# Fitting an antibody to a DUF1508 protein

How do you grip a surface built largely from loops and strand segments, where small polar residues sit among aromatic rings and charges? Each polar group you cover gives up its water and needs a partner, and each hydrophobic patch needs a neighbour of matching shape. That is the problem this site poses on a DUF1508 domain-containing protein from Rhizocola hellebori.

Here is the target: MAGIGPTGWTLEGRWWNGAYGRIARRDMWLYTNGYVWRVEARQGDGDAAVWSKQFTSEQLARELAAQMMARSGDQWRDLTSLVQSPPTAGR

And here is our starting antibody Fv: VH: EVQLQQPGPVLVKPGPSVKISCKASGFTYTSRLMHWVKQSHGKSLEWIGLVNINSGYTYYNQQFKGKATLTVDTSSSTAYMDLNSLTSEDSAVYYCTRTLHSKDPKIVWGTGTTVTVSS VL: QIVLTQSPALMAASPGEKVTITCSVSSSDSDNIIHWYQQKSETSPKPWIYGTSNLHSGVPVRFSGSGSGTSYSLTISSMEAEDAATYYCQQVNSVPLTFGGGTKLEIK

Modelled complex:
């Protein structure tokens, strides 16, 4: 269940800066409860967010995440589809 | 114009279950979460839970766990709520609601379904 | 679980009066984001104020929302007859989501 946000929230985005280790690794999380979007920056194993901000606007949340990633200079990888399990496959 | 269509009033007997639909029409959206709310006569609004209409993920208010079951039919963009083991305490108006998110959030509520449980 | 307490539960105001409805939040462990709804008899709640202070489309500018921490309010600068309704606050940033008990506002 890696990549699932807090209980009662759904993960709408996850990005990884491509670095390894507790100091160099950065992840960006985007998750929502349908009313609020939260953007979180995490370091290493992600026990807690290094920084977080919440918005009522999905667009503003996604813009902040994109700006943070663009300014870092890292080559960010989009892990969203990899860590989001689709519904039980079938029909 | 975005609308959430729900069935009109239903009268049911205690004991069995009732299934209420919430059909979305006329919208484009990025949010995938549909919420359900109960309003008992003369009382405030109670949040029942949410469902992700793409994945089927659900989360329930503890008060409604075991009472309500939220499901979706992704091909028809229809959400459903099943209320089981009906009693008079389940008599209420039930709403589906969601927020359309892009630049400015737009909250949309369903038309409401009045459920009356009577012997 | 966050409890929202609205006050007063019932009030009346004359045309032109300033009206303030309050919503107290039981916990401030995180920033609260409050929505307000207007409900008239036999209709669905109408979105009125979102994100604590933003007017929903079509809401008259005589309405405003404010607050922080554990105290939030909806204000009508000059009461009009059409403003008679029940108003509900909702916190939207903590799951389970919760609503206030409502404030019934009547016109004198």

All structures and outcomes here are inferred from computation, and none is measured. Numbering runs sequentially along each chain. Antibody residues carry VH or VL, and all others belong to the target. Each design is made from, and compared with, the best so far, which we call the parent.

## 1. VL p.Asn93Pro

Following VL p.Asn93Pro, predicted binding is reduced. In the parent, this CDR-L3 asparagine hydrogen-bonds through its backbone to Arg38. Proline only grazes the area, and the bond disappears. Its ring restricts the backbone, so it may bend the loop out of register.

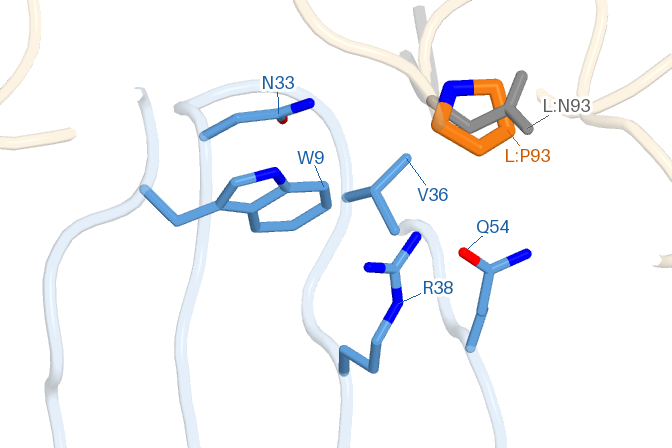
VL p.Asn93Pro near Trp9, Asn33 and Arg38, with the old side chain gray, the new one orange and target residues blue. The close-ups each come from a single predicted structure, whose polar contacts are dashed; the text follows the consensus of the predictions, so the two can differ.

## 2. VH p.His35Met and p.Ser55Ile

As a variant of the parent, this pair is a weaker binder in the model. VH His35, in CDR-H1, hydrogen-bonds to the Asn33 backbone and rests against Tyr35. Methionine keeps the packing but cannot supply that bond, and VL bonds to Gln54 and Arg38 also go. VH position 55 only skims Pro87 either way. The missing bonds are plausible causes, though we cannot separate the swaps.

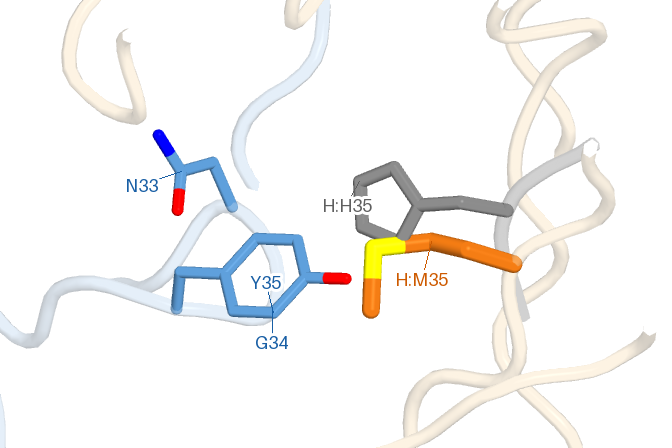
VH p.His35Met beside Asn33, Gly34 and Tyr35.

## 3. VL p.Tyr50Phe and p.Val92Ala

In this variant, predicted recognition of the target is poorer. Framework position VL 50 hardly reaches Thr56, with or without its hydroxyl. In CDR-L3, VL Ala92 keeps the backbone bond to Asn33 and the contact with Tyr35, but loses valine's hold on Val36. New VH contacts with Tyr35 apparently do not compensate.

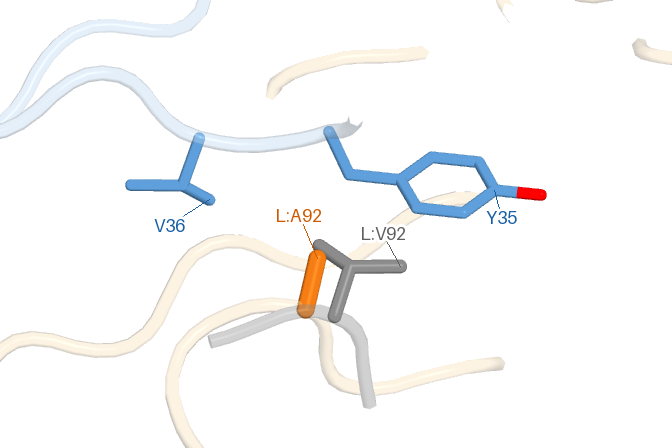
VL p.Val92Ala beside Tyr35 and Val36.

## 4. VL p.Val92Ala

On its own, VL p.Val92Ala is expected to weaken binding. Again the backbone bond survives and the Val36 contact goes. So this swap suffices for a loss, probably because alanine's lone methyl cannot cover the hydrophobic patch that branched valine does.

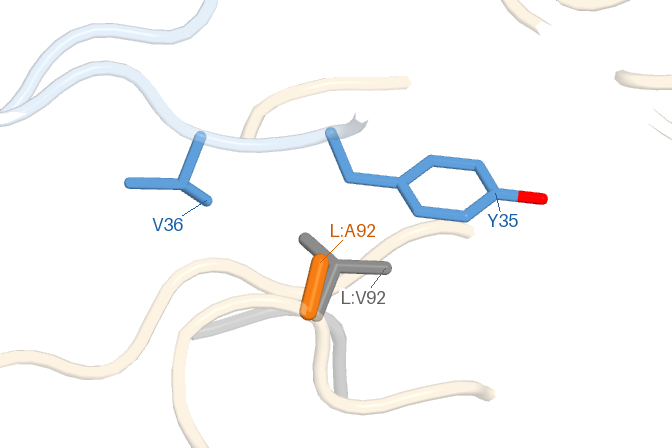
The single swap VL p.Val92Ala, with Tyr35 and Val36.

## 5. VH p.His35Gln, p.Leu50Val and p.Thr97Asp

By prediction, these swaps appear to compromise binding severely. The model finds no reliable placement for the antibody, so we have no new contacts to read. In the parent, VH His35 bonds to Asn33, VH Leu50 brushes Gly8 and Asn33, and VH Thr97 brushes Tyr35. Putting a charge in this sheltered region while reshaping its neighbours could be costly, but that is conjecture.

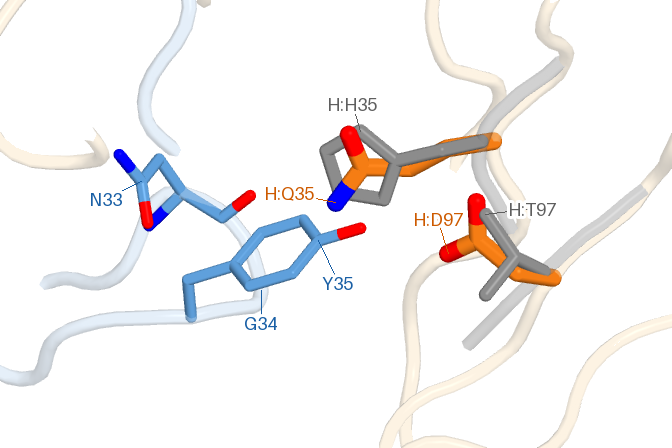
VH p.His35Gln and p.Thr97Asp laid onto the parent's pose, near Asn33, Gly34 and Tyr35.

## 6. VH p.His101Thr and VL p.Val92Leu

Against the parent, this variant loses on predicted affinity. VH His101, in CDR-H3, leans on Glu58, while the shorter threonine makes no lasting contact. VL Leu92 retains valine's partners, although nearby VL Val95 slips off Trp9. Either lost reach in VH or extra bulk in VL could be responsible.

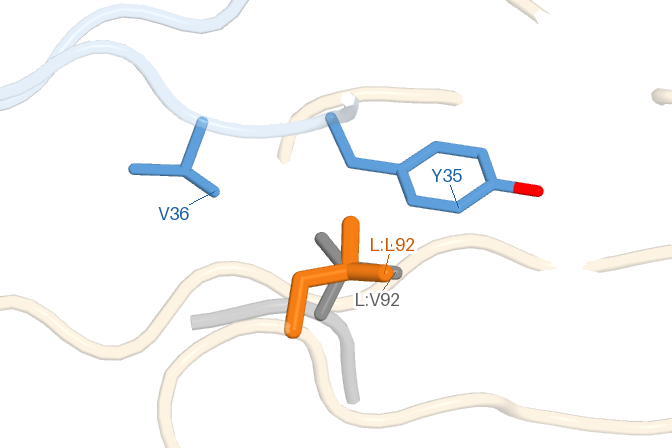
VL p.Val92Leu beside Tyr35 and Val36.

## 7. VL p.Leu97Ser

Following VL p.Leu97Ser, predicted binding is enhanced. Leucine at the end of CDR-L3 packs against Tyr35, whereas serine scarcely meets it. But look at the neighbours. VL His35 leaves Tyr35, VL Gln90 now packs and hydrogen-bonds there, and VL Val95 reaches Asn33. The smaller residue may make room for a polar partner for the tyrosine. This becomes the parent.

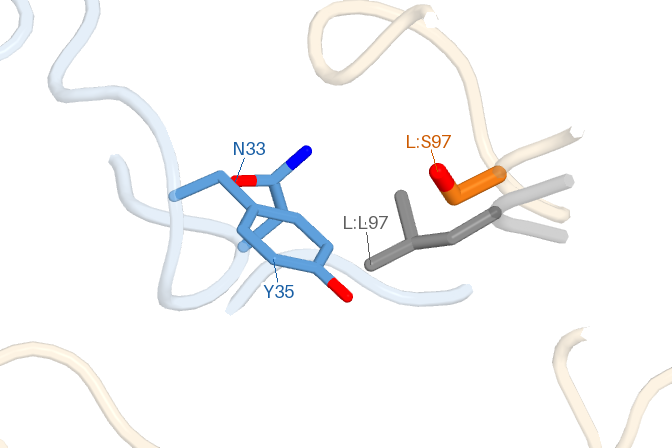
VL p.Leu97Ser near Asn33 and Tyr35.

## 8. VL p.Val95Gly

As a variant of the new parent, VL p.Val95Gly is predicted to be a weaker binder. This CDR-L3 valine lies across Gly8, Trp9 and Asn33, and glycine holds none of them. A bond from VH Thr99 to the Gly34 backbone appears, but the patch seems to need a side chain covering it.

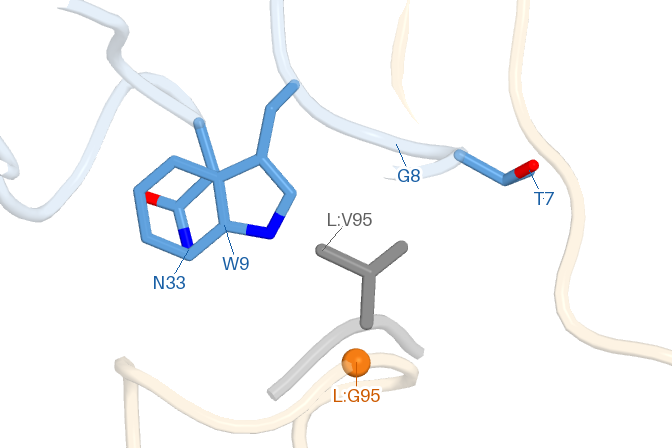
VL p.Val95Gly near Thr7, Gly8, Trp9 and Asn33.

## 9. VH p.Leu33Phe, VH p.Asn54Lys and VL p.Asn93Arg

In this variant, modelled recognition is far poorer. VH Phe33 keeps leucine's contacts with Thr32, Asn33 and Gly34, and adds Thr10. VH Lys54 and VL Arg93 touch only lightly, like the asparagines they replace, and VL Val95 loses Trp9. The contacts do not explain so large a drop, though added positive charge near Arg38 is one possibility.

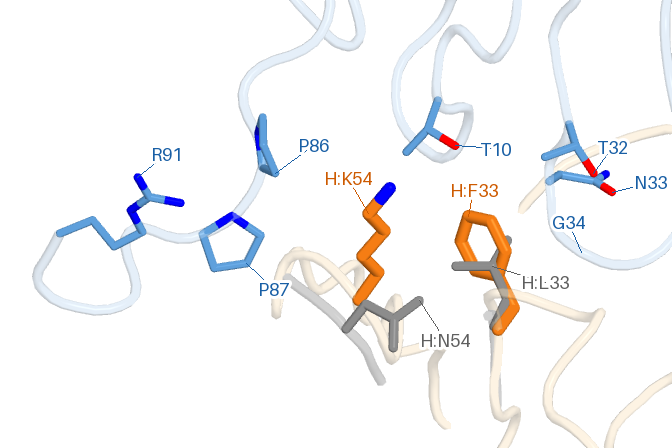
VH p.Leu33Phe and p.Asn54Lys with Thr10, Thr32, Asn33, Gly34 and Pro87.

## 10. VH p.Leu33Asn

VH p.Leu33Asn is expected to weaken binding. The new CDR-H1 amide gains a hydrogen bond to the target's Asn33 backbone but gives up leucine's packing on Thr32. VH His101 also leaves Glu58, and VL Gln90 stops packing against Tyr35. A new bond, it seems, need not repay lost packing and the cost of stripping water from an amide.

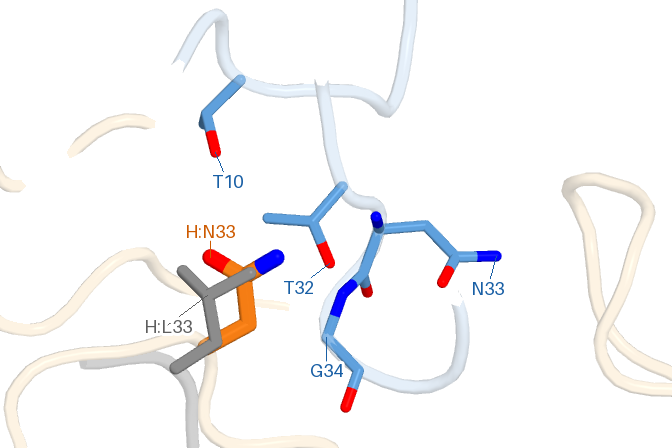
VH p.Leu33Asn near Thr10, Thr32, Asn33 and Gly34.

## 11. VH p.Arg32Lys, p.Asn54Asp and p.Lys103Asp

In the calculation, these swaps appear to compromise binding. VH Arg32 forms a salt bridge with Glu12, which lysine fails to keep despite its charge. VH Asp54 loses a faint touch on Pro87. In CDR-H3, VH Asp103 drops the backbone bond to Ser57, and VH His101 loses its bond to Gly34. Added acid may suit a region bearing Glu58 and Glu63 poorly, but no swap is isolated.

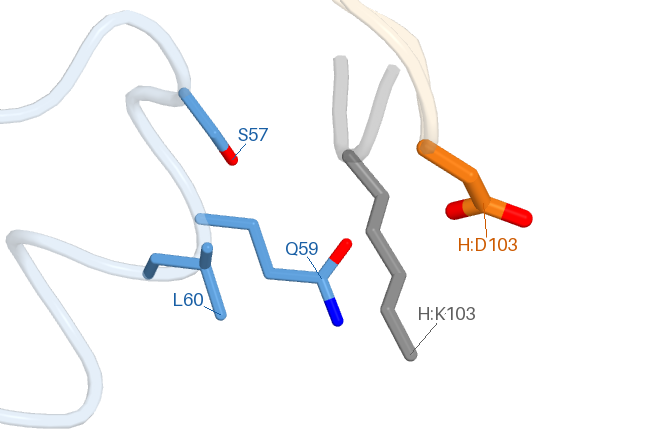
VH p.Lys103Asp near Ser57, Gln59 and Leu60.

## 12. VH p.Thr99Val and p.Ser102Gly

Against the parent, this CDR-H3 variant wins on predicted affinity. VH Val99 brushes Gly34 and Tyr35 just as threonine does, with a methyl replacing the hydroxyl. VH Gly102 keeps the backbone bond to Ser57 and adds one to the Gln59 backbone. Glycine's flexibility may help the main chains line up, though valine could contribute too. We carry both forward.

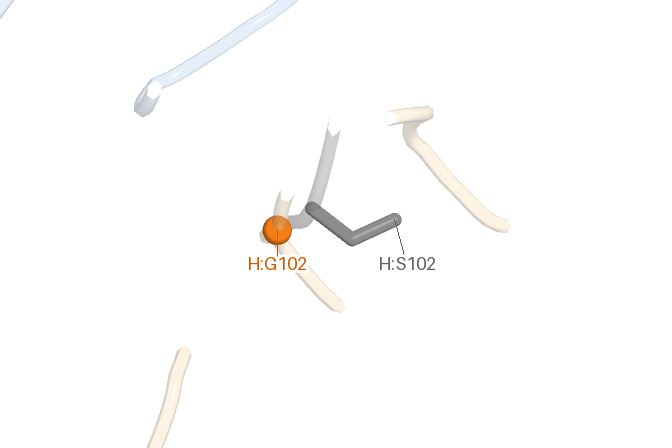
VH p.Ser102Gly, with no target residue close enough to be drawn.

## 13. VH p.Ser55Thr, VH p.Tyr57Phe and VL p.Val95Ala

Following these swaps, predicted binding is reduced. VH Tyr57, in CDR-H2, bonds to the Gly8 backbone and packs against Thr10 and Gly90. Phenylalanine, lacking the hydroxyl, holds none of these. VH Thr55 loses a light touch on Thr88, and VL Ala95 lets go of Gly8, Trp9 and Asn33. Both chains thus loosen around Gly8, which probably explains the result.

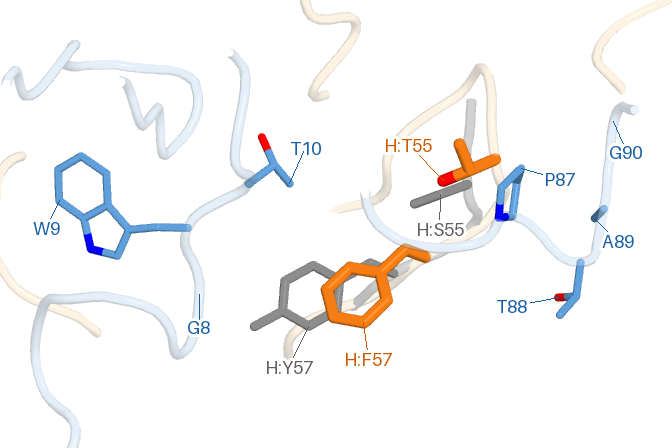
VH p.Tyr57Phe and p.Ser55Thr near Gly8, Thr10, Thr88 and Gly90.

## 14. VH p.His101Tyr

As a variant of the parent, VH p.His101Tyr is predicted to bind about equally well. Histidine hydrogen-bonds to Trp37 and the Gly34 backbone, and packs against Trp37 and Glu58. Tyrosine gives up those bonds and lies against Glu58 and Gln59. Meanwhile VH Val99 picks up Trp37, and the backbone bond to Gln59 passes from VH Gly102 to VH Lys103. The trades seem to cancel, and histidine stays.

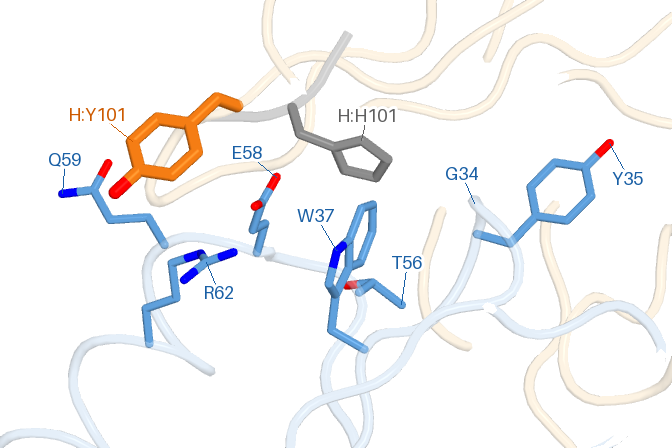
VH p.His101Tyr near Gly34, Trp37, Glu58 and Gln59.

## 15. VH p.Leu50Val, VH p.Tyr59Val and VL p.Ser97Arg

In this variant, predicted recognition is poorer. Both CDR-H2 swaps shorten side chains: VH Val50 loses its slight contact, and VH Val59 cannot cover Thr7 and Gly8 as tyrosine does. VL Arg97 gains packing on Asn33 and Tyr35 and bonds to the Asn33 backbone. Yet VH His35 loses its own bond there, and VH Tyr57 its bond to Gly8. Arginine may be displacing an existing partner while CDR-H2 loosens.

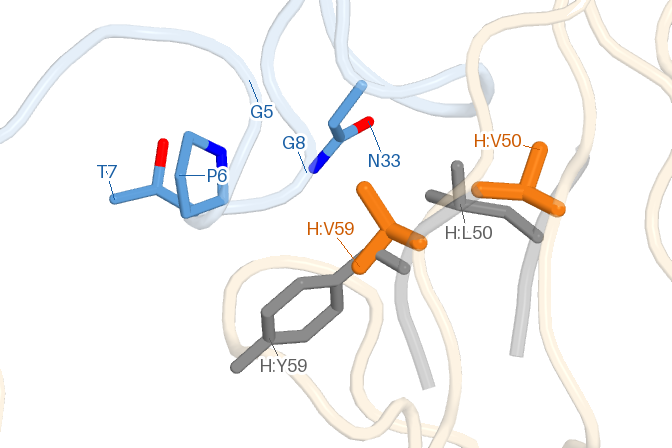
VH p.Tyr59Val and p.Leu50Val near Thr7, Gly8 and Asn33.

## 16. VH p.Val99Asn and p.Lys103Glu

This pair is expected to weaken binding. VH Asn99, like valine, makes only glancing contacts. VH Glu103 keeps the backbone bond to Ser57 but loses lysine's packing on Gln59. Between them, VH His101 and VH Gly102 lose their bonds to Gly34, Trp37 and Gln59. An acid near the target's glutamates may again unsettle the loop, though asparagine could too.

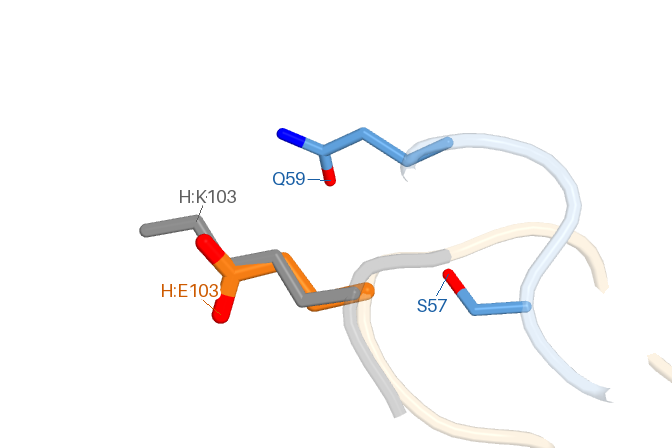
VH p.Lys103Glu beside Ser57 and Gln59.

## 17. VH p.Lys103Tyr, VL p.Val95Trp and VL p.Ser97Leu

By prediction, these swaps appear to boost binding. VH Tyr103 keeps lysine's contacts with Ser57 and Gln59, extends along the helix to Leu60 and Glu63, and hydrogen-bonds to Glu63. VL Trp95 covers Gly8, Trp9 and Asn33 and adds a bond to the Thr7 backbone. VL Leu97 returns to pack against Tyr35, while VL Gln90 loses its bond there. Both aromatics offer broad faces with a hydrogen-bond donor, which may explain the gain, but we cannot divide the credit. All three swaps are kept.

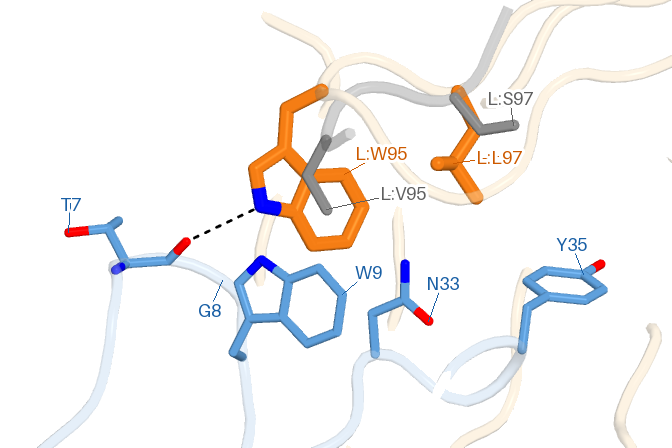
VL p.Val95Trp and p.Ser97Leu with Thr7, Gly8, Trp9, Asn33 and Tyr35.

## What this target wants

Design 17 is our best, with a confidently modelled interface and far stronger predicted binding than the start. It carries VH p.Thr99Val, p.Ser102Gly and p.Lys103Tyr, plus VL p.Val95Trp, with VL 97 back at leucine.

Its sequence is: VH: EVQLQQPGPVLVKPGPSVKISCKASGFTYTSRLMHWVKQSHGKSLEWIGLVNINSGYTYYNQQFKGKATLTVDTSSSTAYMDLNSLTSEDSAVYYCTRVLHGYDPKIVWGTGTTVTVSS VL: QIVLTQSPALMAASPGEKVTITCSVSSSDSDNIIHWYQQKSETSPKPWIYGTSNLHSGVPVRFSGSGSGTSYSLTISSMEAEDAATYYCQQVNSWPLTFGGGTKLEIK

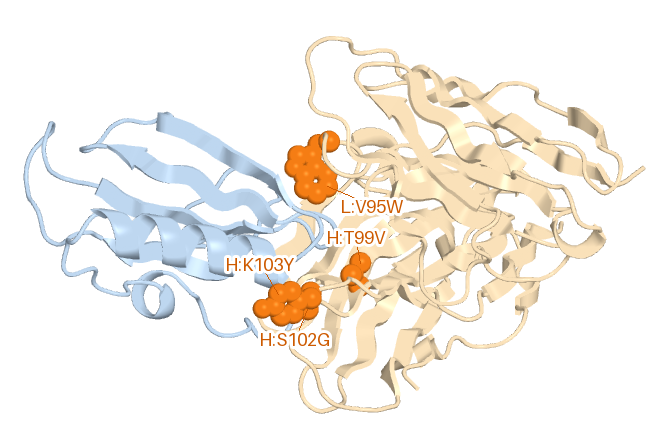
The final complex, with the target pale blue, the binder pale orange and side chains that differ from the start as orange spheres.

Around Asn33 and Tyr35, the predictions favor VH His35 for its hydrogen bond and mid-sized hydrophobic residues at VH 33, VH 99 and VL 92. VL 97 may depend on context: serine helps alone, yet leucine sits in the best design.

Along Thr7 to Trp9, they favor aromatic cover, from tyrosines at VH 57 and VH 59 and tryptophan at VL 95. Toward the helix, they favor histidine or tyrosine at VH 101, glycine at VH 102 for backbone pairing, and tyrosine at VH 103 reaching Glu63.

They disfavor proline at VL 93, asparagine at VH 33, and shrinking VL 92 or VL 95. On the weaker evidence of combined swaps, they also argue against acids at VH 97 or VH 103 and against replacing VH Arg32 or VH His35. Overall, the predictions favor side chains that cover these loops while leaving the bonds to the target's backbone in place.